Q: The target is a bacterial YokE-like PH domain-containing protein: MQFKLKEDKILEFLDLNFPQQTFEKGRLLIGQNKRQPLHVYYFGEKFLALLNVNFNTFEYIKVDEVDYNDIKKITLKDGLLFKKMFIETEDFMFNYSTSKALLSDFQNNNFNHFIQNKKERVIFEDGHFI

The starting minibinder is: NNEMTRKQFEFFKNKLKEIYEAKKNGKLPISDEGVEENRDDIIDVFGEIFTDEMMDELFYLLEKIKKV

Here is the predicted structure of the unmutated complex.
């Protein structure tokens, strides 16, 4: 059981699962949807991945590559108690409300970097990060 | 785990107190809709984790924020 999600450990796991890829710090964002498995996205310029994490234990369940062509738009919104992430695909919208109290060593810094300290920002559109 | 739950509750309680003081002093404009969005999210994520007493404390603080 982990008490905190750690960026270096997640990147190590990604390295093991995708040995032909290079992973860098600062590209992980957590999407929380109620009590479902946590969605930890790696938003690389050339490679997208989605890690599923047990909500209660923080154990890694599975990781999959995400096709850039499946995503139309990603929007971040900084709420009072929750960090909001909206991922639009062709068929539906993923709406995440990630608790600011979630124990991680990366979510706050990475979110602030992606959103450029704005209240709301589109970070991905037309097949690329903006 | 009870320790994680307590830490998350204390974080939210302290944050709401800070937001209350900031709004009261005219330093943070927060709409009633913004408060209600946070209430809905708290219920969705923590409604089965926080005790009724914890939830009541957070809801009390949210109502105070709406009124200042």

A: Every structure and every effect on binding described here comes from computation, not experiment.

Q: The binder's D41, in helix 2, lies against target F82 and forms a salt bridge with target K84. What does D41N do?

A: It is predicted to be tolerated, with no gain, so the starting design remains the incumbent. The variant cannot be placed reliably on the target, leaving its contacts unknown. Asparagine keeps the shape of aspartate, so the charge itself may be dispensable.

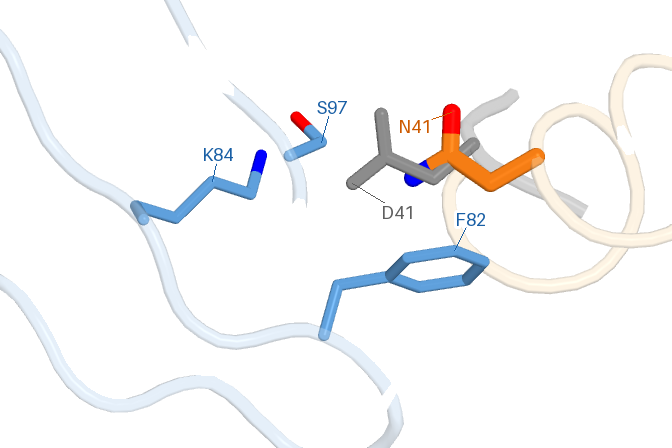
D41N is shown with the old side chain in gray, the new one in orange, and target F82, K84 and S97 in blue. Only one of the repeated predictions is pictured each time, with dashes for its possible hydrogen bonds; only those that persist from model to model count as bonds in the text.

Q: What about K15S, in helix 1, where the lysine rests on target L81?

A: It scores level with the incumbent and is not kept. Its bound position is uncertain, but the result suggests that the long lysine chain contributes little.

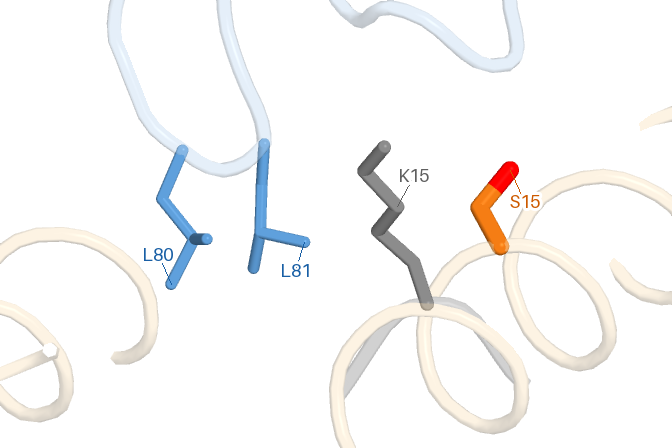
K15S appears beside target L80 and L81.

Q: The binder's loop residue I49 touches target R35 and F55. How does I49L fare?

A: The mutation is predicted to be tolerated, and the incumbent stands. Leucine meets the same two residues, so either hydrophobic shape seems to serve. Binder E3 and K7 also pick up contacts with target F3, without evident benefit.

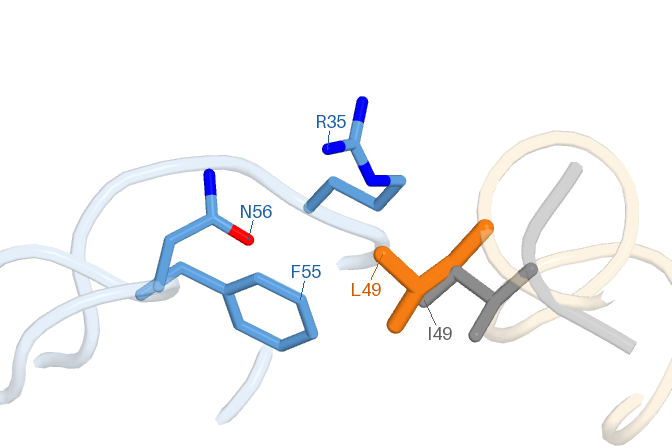
I49L is drawn with target R35, F55 and N56.

Q: In helix 1, binder F12 sits against target L81 and A101. What happens with F12L?

A: That step scores above the starting design and becomes the incumbent. Leucine keeps both partners, so the contacts alone don't explain the gain. A smaller, more flexible side chain may settle against this nonpolar patch more easily than a rigid ring.

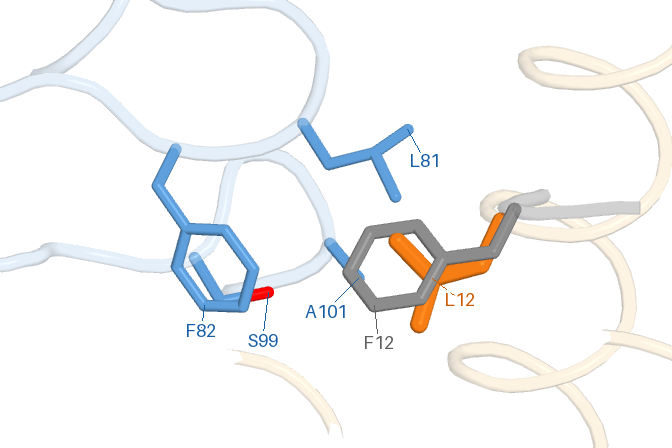
F12L is shown among target L81, F82, S99 and A101.

Q: One turn along, binder L16 also touches target L81. And L16D?

A: The variant is expected to be a weaker binder, so L16 stays. No dependable model of the complex emerges, but a carboxylate beside the target's leucine would probably lose water without gaining a polar partner.

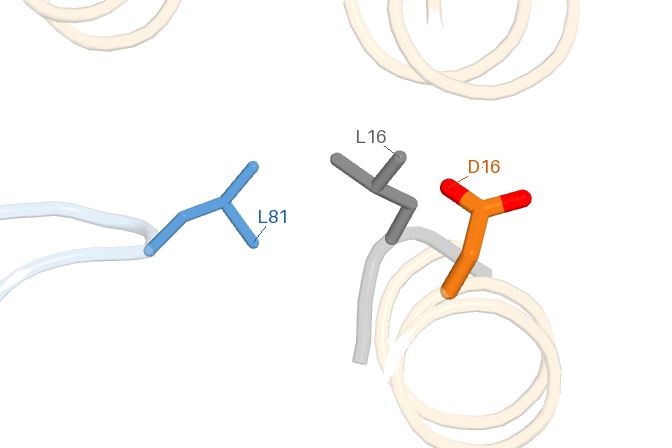
L16D appears next to target L81.

Q: The binder's new L12 contacts target L81 and A101. What does L12A do?

A: It scores below the incumbent and is dropped. Its contacts are uncertain, though a lone methyl group is probably too short to fill the space that leucine occupies.

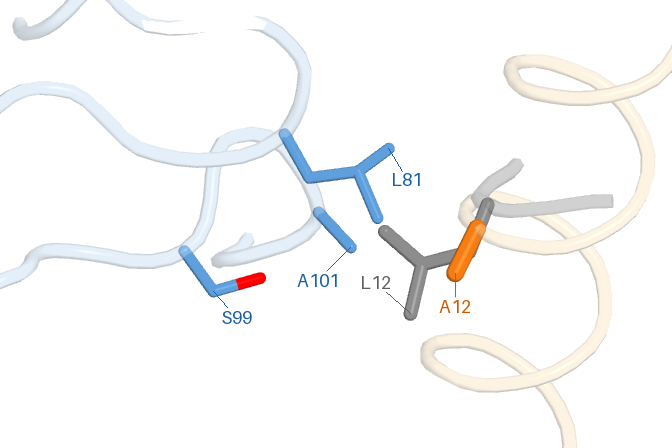
L12A is drawn with target L81, S99 and A101.

Q: And L12V, at that same contact with target L81 and A101?

A: This is predicted to be severely damaging, and leucine stays. There is no trustworthy structure to inspect, but size alone cannot be the reason, since the smaller alanine loses less. Valine branches right beside the backbone, which may suit both the helix and the local packing poorly.

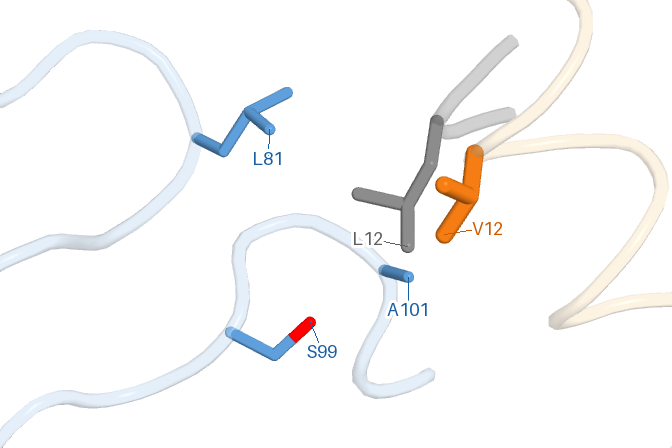
L12V is shown near target L81, S99 and A101.

Q: Suppose M4L and L12I come together. In helix 1, M4 touches target F3 and F58, while L12 touches target L81 and A101.

A: The pair scores below the incumbent, and neither is kept. The binding arrangement is unresolved, and the two effects cannot be separated. Isoleucine branches as valine does, which may be unfavorable here, but losing the flexible methionine against two aromatic rings could also matter.

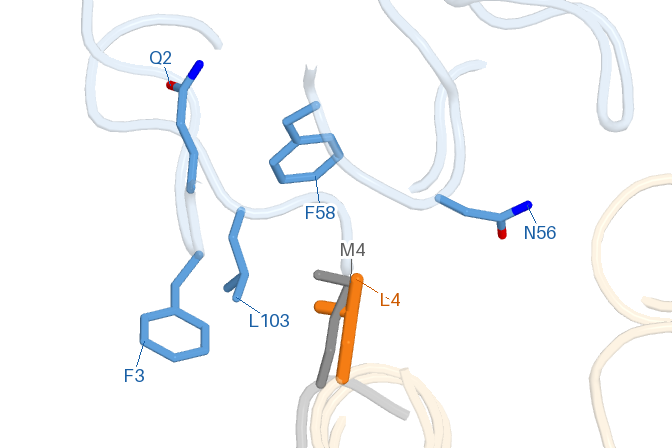
M4L appears with nearby target residues, including F3, F58 and L103.

Q: In helix 2, binder N38 lies against target L80 and L81 and hydrogen-bonds to the L81 backbone. What comes of N38K?

A: A weaker binder is expected, so asparagine remains. The prediction leaves the lysine's contacts in doubt. It is probably too long to reproduce the backbone hydrogen bond, and it brings a charge close to two leucines.

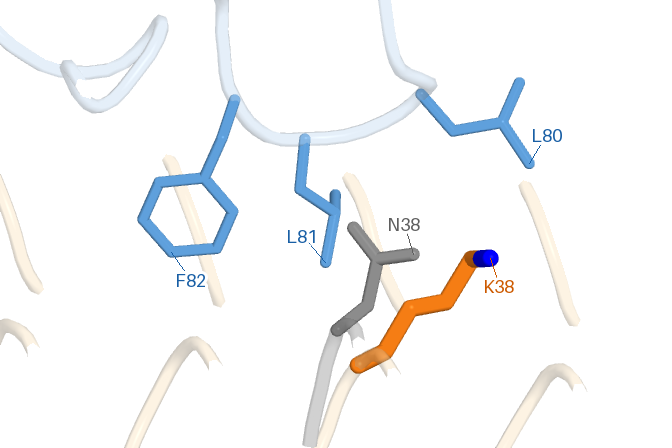
N38K is drawn beside target L80, L81 and F82.

Q: Further along that helix, F46 contacts target F82 and S99. How does F46Y compare?

A: It scores far above the incumbent and takes its place, with F12L carried along. Tyrosine still rests on target S99 and now hydrogen-bonds to it, while binder V45 gains a contact with target Q32. The likely advantage is that the ring keeps its bulk while the added hydroxyl finds a polar partner.

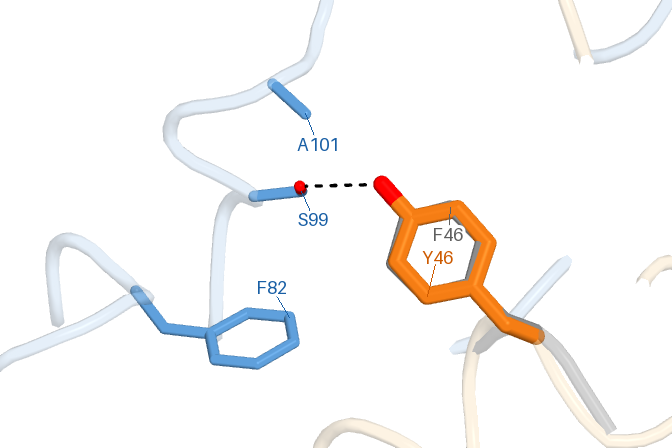
F46Y is shown with target F82, S99 and A101.

Q: What about Q8M with D44F? Binder Q8, in helix 1, touches target A101, and binder D44, in helix 2, touches target K34.

A: Together they are predicted to be highly damaging and are discarded. Each new side chain keeps the old one's partner, so the contacts offer no explanation. Removing a negative charge near the target's lysine, or leaving hydrophobic groups partly exposed, might be costly, but neither mutation can be singled out.

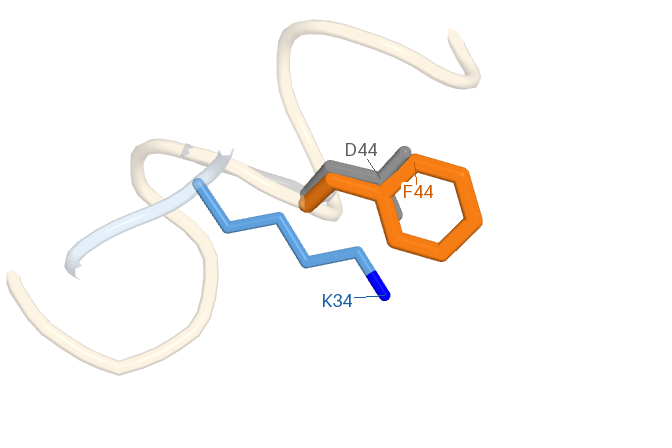
D44F appears beside target K34.

Q: Binder L12 meets target L81 and A101, and binder I42, in helix 2, meets target L81 and F82. What do L12I and I42S do together?

A: This variant is expected to be a much weaker binder, and the incumbent holds. It has no reliable bound model. Serine plausibly strips hydrophobic cover from target L81 and F82, but isoleucine at position 12 may share the blame.

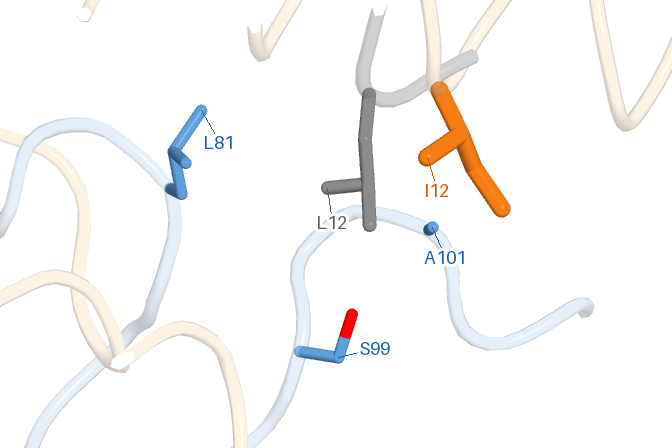
L12I is shown with the variant laid onto the earlier design's pose, near target L81, S99 and A101.

Q: Binder E10, in helix 1, has no consistent contact with the target. Does E10L change anything?

A: It scores about the same and is not adopted. Leucine finds no lasting partner either, which probably explains why such a different side chain matters so little.

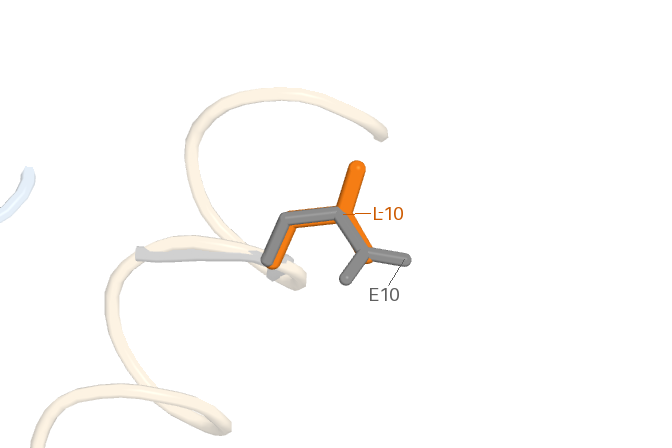
E10L is shown with no target residue close enough to be drawn.

Q: How about I19L with G34E? In helix 1, I19 leans on target L80, while G34, in helix 2, makes no regular contact.

A: The step is predicted to be advantageous, and both mutations join the incumbent. Binder L19 still meets target L80, and binder E34 just grazes target L80 and K119. Binder D41 also gains a hydrogen bond to target S97. Leucine may fit better, or replacing glycine may steady the helix while placing a negative charge near a lysine. The credit cannot be divided.

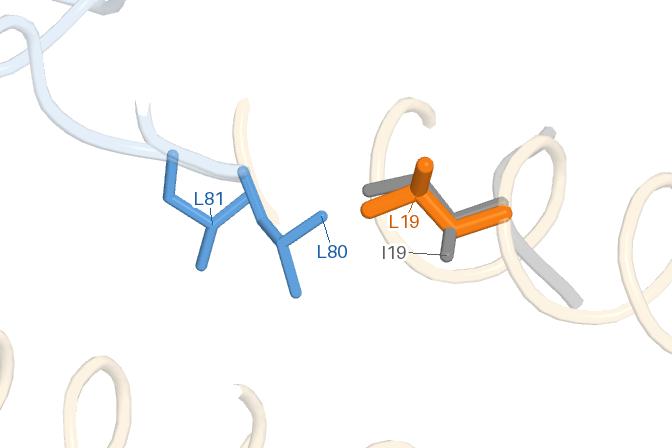
I19L is drawn with target L80 and L81.

Q: And K7E with K15R, both in helix 1? K7 has no stable partner in the incumbent, and K15 rests on target L81.

A: The pair is predicted to be tolerated, leaving the incumbent unchanged. Binder E7 reaches target L103. Binder R15 keeps the contact with target L81 and hydrogen-bonds to the backbone of target L80, but it also approaches target K100. Repulsion between those positive charges may offset the new contacts.

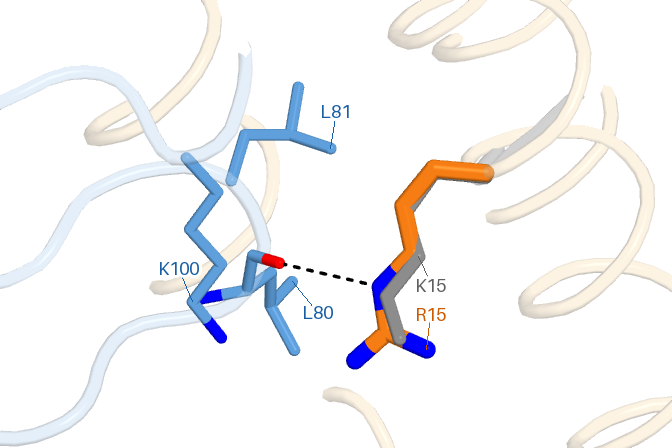
K15R appears among target L80, L81 and K100.

Q: The binder's loop residue E48 forms a salt bridge with target R35. What does E48Q do?

A: It scores on a par with the incumbent, which keeps E48. Glutamine loses the salt bridge but still lies against the arginine. The charge pair may be worth little, as is common where water competes for both partners.

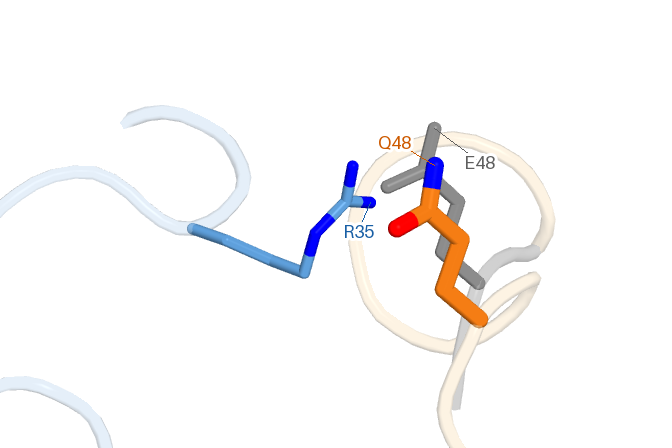
E48Q is shown next to target R35.

Q: What happens with L16Y and E37L? Binder L16 touches target L81, and binder E37, in helix 2, forms salt bridges with target K77 and K84.

A: The combination scores far below the incumbent and is set aside. Tyrosine still touches target L81, but L37 has no steady partner, so both salt bridges vanish. Binder N38 loses its backbone hydrogen bond to target L81, binder I42 loses contact with that residue, and binder L19 shifts from target L80 to L81. Binder E3 and K7 gain contacts with target F3 and L103, respectively. The bulky ring, the lost charge pairs or both may be shifting the binder out of position.

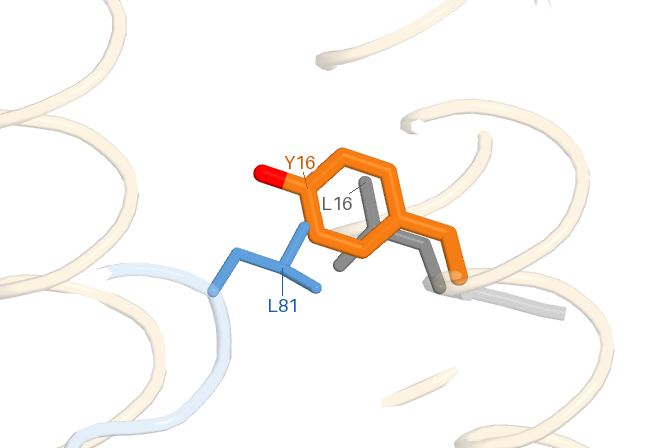
L16Y is drawn beside target L81.

Q: Which design is best overall?

A: The one carrying F12L, I19L, G34E and F46Y. It is expected to be a much stronger binder than the start, and its interface is modelled with confidence. Its sequence is: NNEMTRKQFEFLKNKLKELYEAKKNGKLPISDEEVEENRDDIIDVYGEIFTDEMMDELFYLLEKIKKV

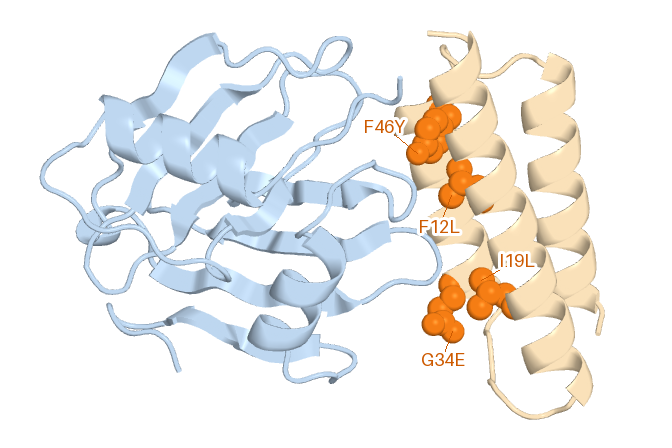
The whole final complex is shown with the target in pale blue, the binder in pale orange, and the side chains that differ from the start as orange spheres.

Q: What does this target want from a binder?

A: The predictions favor hydrophobic cover for target L80, L81, F82 and A101, supplied by binder L12, L16, L19 and I42. Position 12 is selective, with leucine preferred over phenylalanine, alanine and especially valine. Beside that patch, they favor well-placed hydrogen bonds: asparagine at 38 for the backbone of target L81, and tyrosine at 46 for target S99. Glutamate at 34 is supported only together with leucine at 19.

Binder positions 10, 15, 41, 48 and 49 accept the mutations tried, so not every salt bridge appears necessary. The predictions argue against aspartate at 16, lysine at 38, and short or beta-branched residues at 12. On the less certain evidence of paired mutations, they also favor keeping the acids at 37 and 44 and glutamine at 8, and avoiding a bulky ring at 16 or a small polar residue at 42.